# Shaping an antibody against YjiE

YjiE is a helix-turn-helix transcriptional regulator from Pseudomonadota, and the sequence used here may cover just one of its domains. The binder is an antibody Fv, numbered sequentially along each chain.

Target: MNFSWLDDFLALDSTGNFSRAAEMRHMTQPAFGRRIKSLEEWIGTELFDRSTHPIRLTVAGEWFRTTATELLEQIAKVPGEARRIAQATSSSLPFAATHALSFTFLPGWLQKFDALTTGGT

Starting antibody: VH: QVQLVQSGAEVKKPGSSVKVSCKASGGSLNDFKVSWVRQAPGQGLEWMGGIYPLFDAANYAQKFQGRVTITADESSAYMELSSLRSEDTAVYYCATGSEEVGDYAFGYWGQGTLVTVSS VL: DIQMTQSPSTLSASVGDRVTITCRASQNIDYLLAWYQQKPGKAPNLLIYKANTLYTGVPSRFSGSGSGTEFTLTISSLQPDDLATYYCQQSNSPYTFGQGTKVEVK

Here is the predicted structure of the unmutated complex.
Amino acid sequence: MNFSWLDDFLALDSTGNFSRAAEMRHMTQPAFGRRIKSLEEWIGTELFDRSTHPIRLTVAGEWFRTTATELLEQIAKVPGEARRIAQATSSSLPFAATHALSFTFLPGWLQKFDALTTGGT
Amino acid sequence: QVQLVQSGAEVKKPGSSVKVSCKASGGSLNDFKVSWVRQAPGQGLEWMGGIYPLFDAANYAQKFQGRVTITADESSAYMELSSLRSEDTAVYYCATGSEEVGDYAFGYWGQGTLVTVSS
Amino acid sequence: DIQMTQSPSTLSASVGDRVTITCRASQNIDYLLAWYQQKPGKAPNLLIYKANTLYTGVPSRFSGSGSGTEFTLTISSLQPDDLATYYCQQSNSPYTFGQGTKVEVK
Repeated sequence: MNFSWLDDFLALDSTGNFSRAAEMRHMTQPAFGRRIKSLEEWIGTELFDRSTHPIRLTVAGEWFRTTATELLEQIAKVPGEARRIAQATSSSLPFAATHALSFTFLPGWLQKFDALTTGGT
Repeated sequence: QVQLVQSGAEVKKPGSSVKVSCKASGGSLNDFKVSWVRQAPGQGLEWMGGIYPLFDAANYAQKFQGRVTITADESSAYMELSSLRSEDTAVYYCATGSEEVGDYAFGYWGQGTLVTVSS
Repeated sequence: DIQMTQSPSTLSASVGDRVTITCRASQNIDYLLAWYQQKPGKAPNLLIYKANTLYTGVPSRFSGSGSGTEFTLTISSLQPDDLATYYCQQSNSPYTFGQGTKVEVK
């Protein structure tokens, strides 16, 4: 499961159109289609009803919209929560261990979450 | 370059069904919506429906809902029109988008299949 | 159901003329319009998509403009090879075509 698939889902929901959603996500329409397919395969059910115009959500898709929005909100909080925990931990940890964790561990994986939450540009 | 090759001309009686095939060469149909467009003699173009092969999901123009069925596999698409009438006499085209045009337009067209409905 | 209305239905012009064909949508379709050329006995060929983007391989004398409900196809200098019927097509609500504009030699 790729977290950027949540942004892809929301783009298709808002546009009802694969080509327009692909443009919003800065990719070709075939690439976008495969990402939506991958998300639905991972979920195990269709999230979009493609027999309608515009493309609409299934019942499962309506549930997933709420879930995807909540997940993206929680991901957006991760950098702030991690920094707060690191500050609290540094008041209670030996200086050398805290320093090493702060410089080498935190920036790399937080940057990956930031890229996913900001749309990966 | 994708080329779309359609099955040959058909002569049908009223009330019967016809199934037209469209085969892709030089590529796959999975990437784009495959549409069926017809043209009666001396008339304009009319979209009948299309399928996203990747999703096995079709949608149809309201006029043809209930009479048309569109299916596909990775190399071919099929259109079946039932309860034929004389006004269904037309050339039937398959058409797809491309990497350049996506679903905004039809970049690739088959050569057309004449279906004649007569007693 | 988005209706597409083309004008004129038939157009007589001489080689070298500037030719303009208009297409009107019954509701806002943004930029979601394509233009096709069709010669007798042949499949249509794409000319313009997204209202004003020239399809690869199409001569630069063809251009498109407009947005919303009003769109124009222009041929800057008509060539003999351009004598054909032209169709607009919206892609906002799956697809509908205009009724066609036949371009003939005067």

The site on YjiE is mostly helical, covering Phe18 to Glu23 and Gln29 to Glu40, with loop residues at Asn17 and from Arg50 to His53. Every structure and outcome here is computed, and none is measured. Each round mutates the current lead, the best design so far, and is judged against it.

## Near the target's Ser19 and Arg20

What happens when heavy-chain D103Y is combined with light-chain Y31N/L32V? Heavy-chain Asp103 makes a backbone hydrogen bond with the target's Ser19. Light-chain Tyr31 and Leu32 graze its Arg20, and Tyr31 also brushes its Glu23.

The combination is predicted to be severely damaging and is dropped. No reliable binding mode emerges, so there are no new contacts to inspect and no way to single out one mutation.

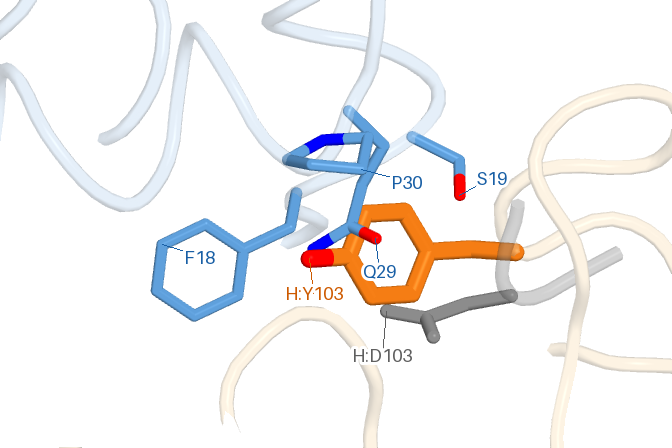
Heavy-chain D103Y, overlaid on the lead's pose near target Phe18, Ser19, Gln29 and Pro30, with the old side chain gray, the new one orange and the target blue. In every panel, a dashed line is a polar contact in that particular model; the text follows the consensus of the predictions, so the two can differ.

How does light-chain D30N fare? Asp30 forms a salt bridge with the target's Arg20, and asparagine has a similar shape without the charge.

It is predicted to be tolerated, with no real change, and the lead keeps Asp30. Asn30 holds no lasting contact with the target, which suggests that this salt bridge contributes little.

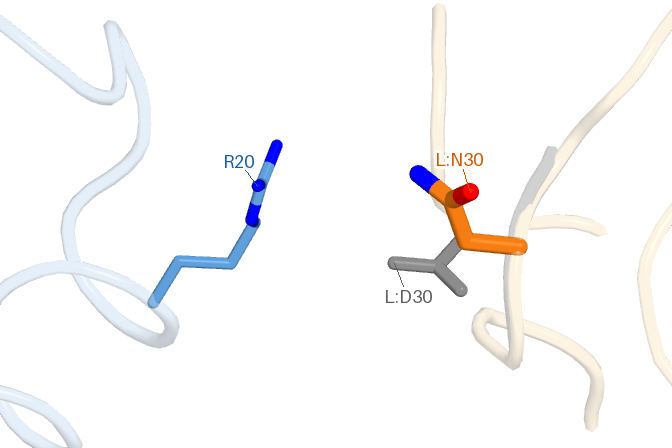
Light-chain D30N beside target Arg20.

## Heavy-chain CDR1 and CDR2

What comes of heavy-chain F32Y/F55Y/F106L? Phe32 rests on the target's Pro30, while Phe55 lies among its Phe18, Gly33, Ile36, Lys37 and Arg50. Phe106 has no consistent contact with it.

These mutations are predicted to be very damaging, and the lead stands. The variant has no dependable placement. A hydroxyl may be hard to accommodate in the largely nonpolar surroundings of position 55, but this round does not isolate that effect.

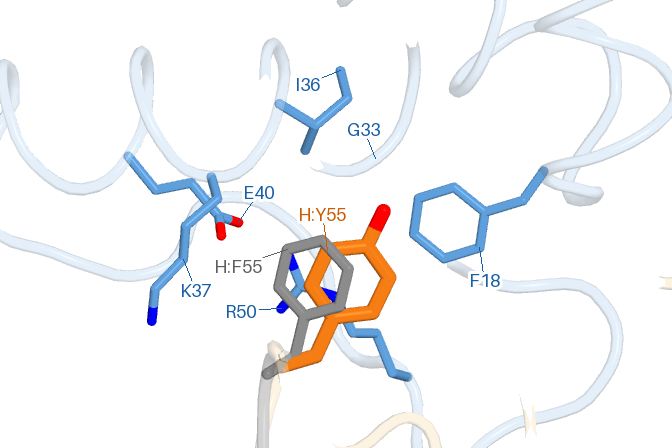
Heavy-chain F55Y, overlaid on the lead's pose among target Phe18, Gly33, Ile36, Lys37, Glu40 and Arg50.

What about heavy-chain L54Y alone? Leu54 lies against the target's Gly33, Arg34 and Lys37, with a backbone hydrogen bond to Lys37.

This too is predicted to be severely damaging, so leucine stays. The complex cannot be modelled with confidence. Glycine lets a partner come very close to a helix, and a long, rigid tyrosine probably cannot fit where leucine does.

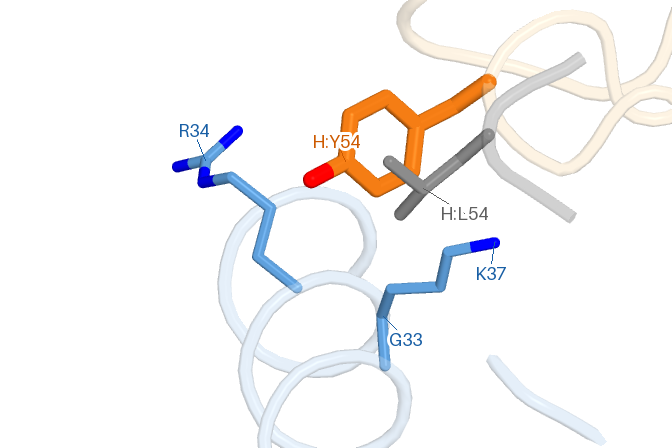
Heavy-chain L54Y with target Gly33, Arg34 and Lys37.

Where does heavy-chain F32M/N59S with light-chain S91D leave the design? Heavy-chain Phe32 meets the target's Pro30 and Asn59 its Ser51, while light-chain Ser91 just reaches its Asn17.

The set is predicted to be damaging and is not kept. Met32 loses steady contact, whereas Ser59 and Asp91 touch the same partners as before. The loss at Pro30 is the visible difference, though it need not be the cause.

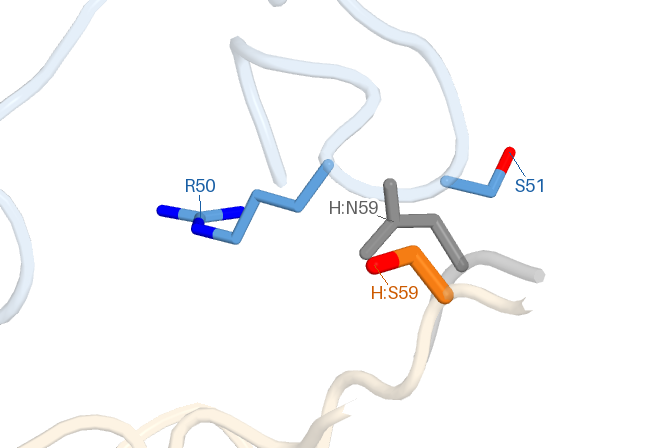
Heavy-chain N59S near target Arg50 and Ser51.

What does heavy-chain K33T do? Lys33 sits in CDR1 and has no persistent contact with the target.

The mutation is predicted to be advantageous, and the variant becomes the current lead. Thr33 makes no steady contact either, so direct contacts do not explain the gain. A short, neutral side chain may help the neighbouring loops settle, or ease repulsion from a site rich in arginine and lysine.

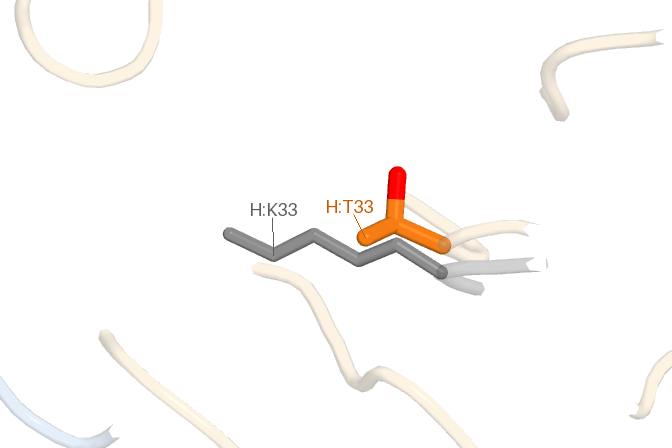
Heavy-chain K33T, with no target residue close enough to be drawn.

How does the new lead respond to heavy-chain F55K? Phe55 sits against the target's Phe18, Gly33 and Ile36 and alongside its Lys37 and Arg50.

The change is predicted to be highly damaging, and Phe55 remains. No trustworthy pose is found. Lysine probably fails to fill the nonpolar patch as a flat ring does, and it would bring positive charge next to the target's own.

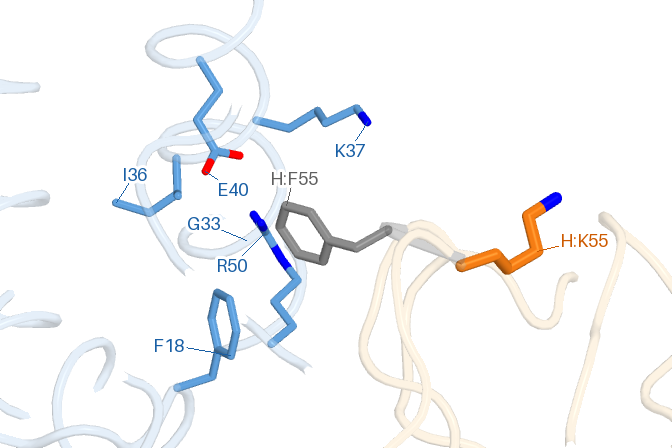
Heavy-chain F55K among target Phe18, Gly33, Ile36, Lys37, Glu40 and Arg50.

And heavy-chain N59T? Asn59 leans on the target's loop residue Ser51.

Threonine is predicted to be tolerated, leaving the design about level, and the lead retains asparagine. Thr59 keeps Ser51 and also reaches the target's His53. Either small polar residue seems to serve here, and an extra contact need not bring a gain.

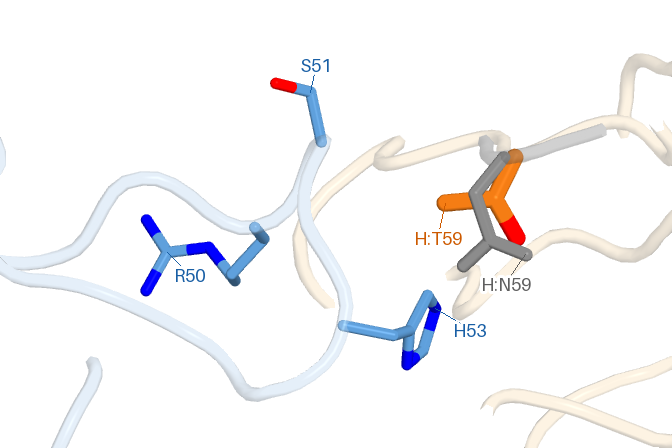
Heavy-chain N59T with target Arg50, Ser51 and His53.

What follows from heavy-chain Y52W? Tyr52 packs against the target's Phe18.

The larger ring is predicted to be damaging and is set aside. Trp52 keeps Phe18 and adds the target's Gln29 and Gly33, while heavy-chain Glu99 and Asp103 gain hydrogen bonds to its Thr28 and Ser19. However, heavy-chain Leu54 loses its backbone bond to Lys37, Phe32 leaves Gln29 and Asn59 leaves Ser51. The extra bulk probably shifts the neighbouring residues out of place.

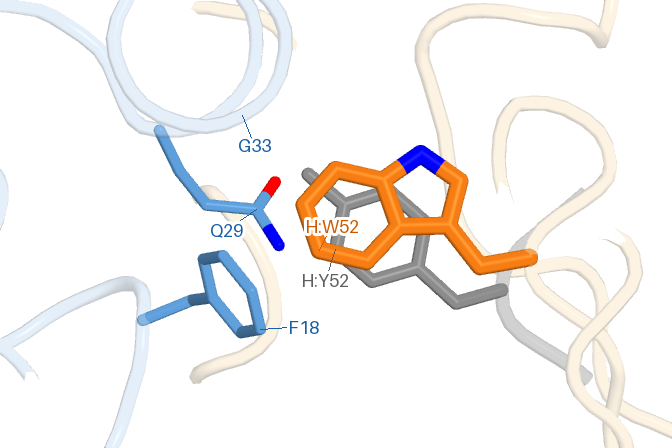
Heavy-chain Y52W against target Phe18, Gln29 and Gly33.

## Near the target's Glu23 and Arg34

What is the effect of light-chain K50H? Lys50, in CDR2, forms a salt bridge with the target's Glu23.

Histidine is predicted to be damaging, so the lead keeps lysine. His50 only skims Glu23, and heavy-chain Asn59 comes away from the target's Ser51. Being shorter and mostly uncharged, histidine is probably a poor partner for this carboxylate.

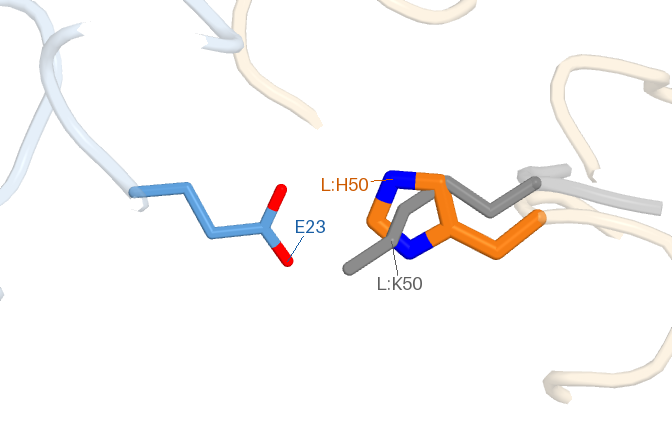
Light-chain K50H beside target Glu23.

How about heavy-chain D31L/F32M? Asp31 touches the target's Pro30 and pairs with its Arg34, while Phe32 now covers both Gln29 and Pro30.

The pair is predicted to be damaging and goes no further. Leu31 rests on Arg34 without a salt bridge, and Met32 scarcely reaches Pro30. Heavy-chain Tyr52 gains a hydrogen bond to Gln29 and Glu99 meets the target's Thr28, but Asp103 loses its bonds to Gln29 and Asn59 leaves Ser51. Both variants containing Met32 fall behind, though neither tests it alone.

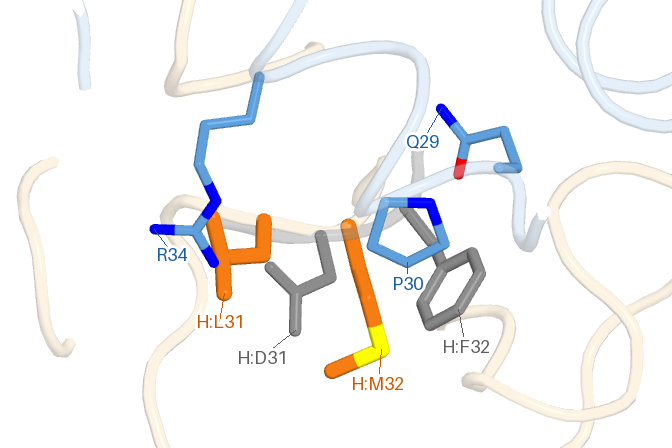
Heavy-chain D31L/F32M near target Gln29, Pro30 and Arg34.

What does heavy-chain Y52F/E99L/Y104E bring? Tyr52 meets the target's Phe18, and Glu99 grazes its Thr28 and Pro30. Tyr104 lies over its Ser19 and Arg20, with hydrogen bonds to the Ser19 backbone and to Glu23.

The result is predicted to be severely damaging, and the lead is unchanged. Leu99 settles on Thr28 and Pro30, but Phe52 loses steady contact. Glu104 still touches Ser19, yet lacks the hydrogen bonds and puts negative charge near Glu23. Repulsion is a plausible contributor, although the mutations are not separated.

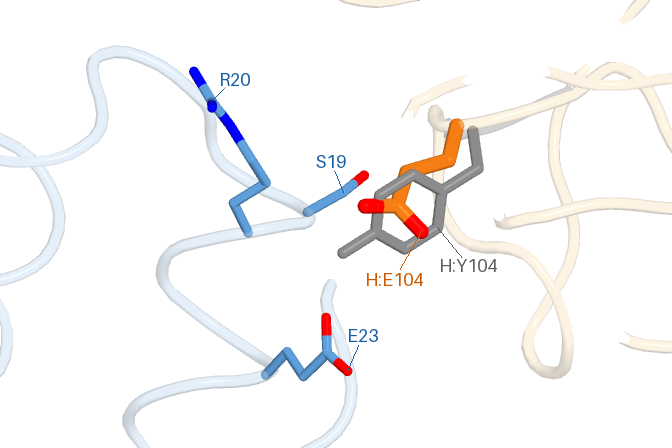
Heavy-chain Y104E with target Ser19, Arg20 and Glu23.

## Near the target's Gln29 and Pro30

What happens with heavy-chain F32V/A58T and light-chain A51D? Heavy-chain Phe32 covers the target's Gln29 and Pro30, and Ala58 brushes its Ser51. Light-chain Ala51 makes no steady contact.

Together they are predicted to be advantageous, and all three enter the current lead. Val32 only grazes Pro30, Thr58 still brushes Ser51 and Asp51 has no lasting partner.

Elsewhere, heavy-chain Tyr52 and Glu99 gain hydrogen bonds to the target's Gln29 and Thr28, and Asp31 shifts its packing from Pro30 to Arg34. Heavy-chain Asn59 leaves Ser51, and Asp103 loses its backbone bond to Gln29. These mixed changes give no clear explanation, but they show that a design can improve without a ring at position 32.

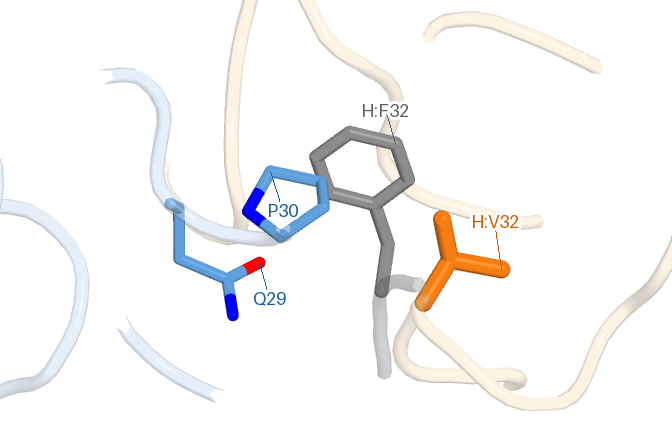
Heavy-chain F32V near target Gln29 and Pro30.

How does heavy-chain V32Y/G102N compare? Val32 makes slight contact with the target's Pro30, and Gly102, in CDR3, with its Ser19 and Gln29.

This pair is predicted to be advantageous and becomes the lead. Tyr32 packs against Gln29 and Pro30, and Asn102 against Gln29. Heavy-chain Asp31 returns to Pro30, Asn59 reaches the target's His53, and Asp103 regains its backbone bond to Gln29. Asp31 gives up Arg34, salt bridge included, and Glu99 loses its bond to Thr28.

Closer packing around Gln29 may outweigh those losses, though neither mutation can take sole credit. Tyr32 also appears in the F32Y/F55Y/F106L variant, so that setback more likely reflects its companions or the different background.

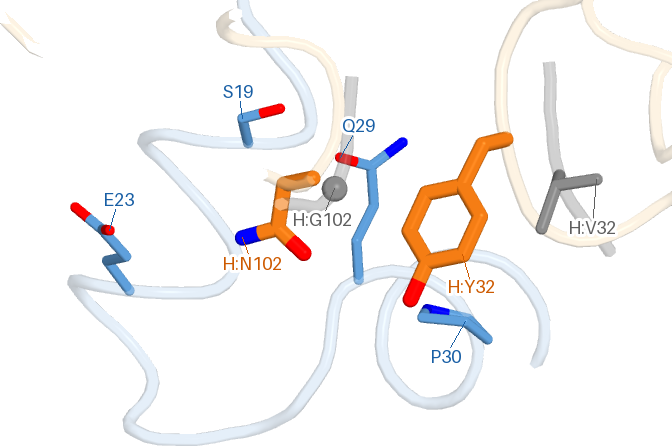
Heavy-chain V32Y/G102N with target Ser19, Glu23, Gln29 and Pro30.

## The interface as a whole

This last lead is the best design overall, with a confidently modelled interface and far better predicted binding than the start. It carries heavy-chain F32Y/K33T/A58T/G102N and light-chain A51D.

Its sequence: VH: QVQLVQSGAEVKKPGSSVKVSCKASGGSLNDYTVSWVRQAPGQGLEWMGGIYPLFDATNYAQKFQGRVTITADESSAYMELSSLRSEDTAVYYCATGSEEVNDYAFGYWGQGTLVTVSS VL: DIQMTQSPSTLSASVGDRVTITCRASQNIDYLLAWYQQKPGKAPNLLIYKDNTLYTGVPSRFSGSGSGTEFTLTISSLQPDDLATYYCQQSNSPYTFGQGTKVEVK

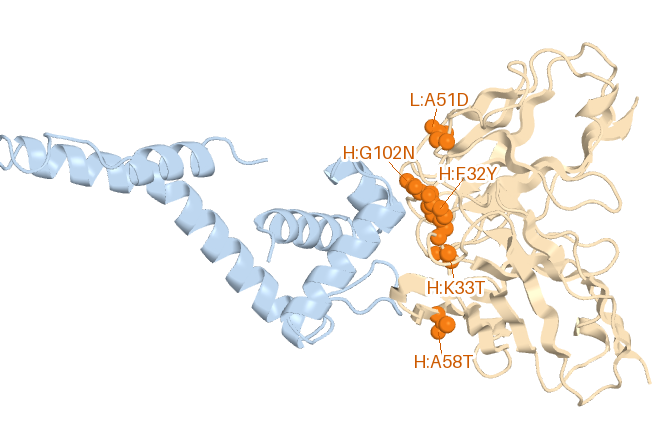
The whole final complex, with the target pale blue, the antibody pale orange and side chains that differ from the start as orange spheres.

What does YjiE want from a binder? The predictions favor a snug hydrophobic fit from heavy-chain Leu54 and Phe55 against the target's Gly33, Ile36 and Lys37, with heavy-chain Tyr52 beside its Phe18. Around its Gln29 and Pro30, they favor heavy-chain Tyr32 and Asn102 together, with Tyr52 and Asp103 supplying hydrogen bonds. Just outside the contacts, they prefer threonine to lysine at heavy-chain position 33.

At the target's Glu23, the predictions favor a positive charge from light-chain Lys50 and a hydrogen bond from heavy-chain Tyr104. The salt bridges to its Arg20 and Arg34 look less essential, and heavy-chain position 59 accepts asparagine or threonine.

They weigh against tryptophan at heavy-chain position 52, tyrosine at 54 and lysine at 55, and against histidine at light-chain position 50. With less certainty, they also disfavor heavy-chain Met32 and an acidic side chain facing the target's Glu23.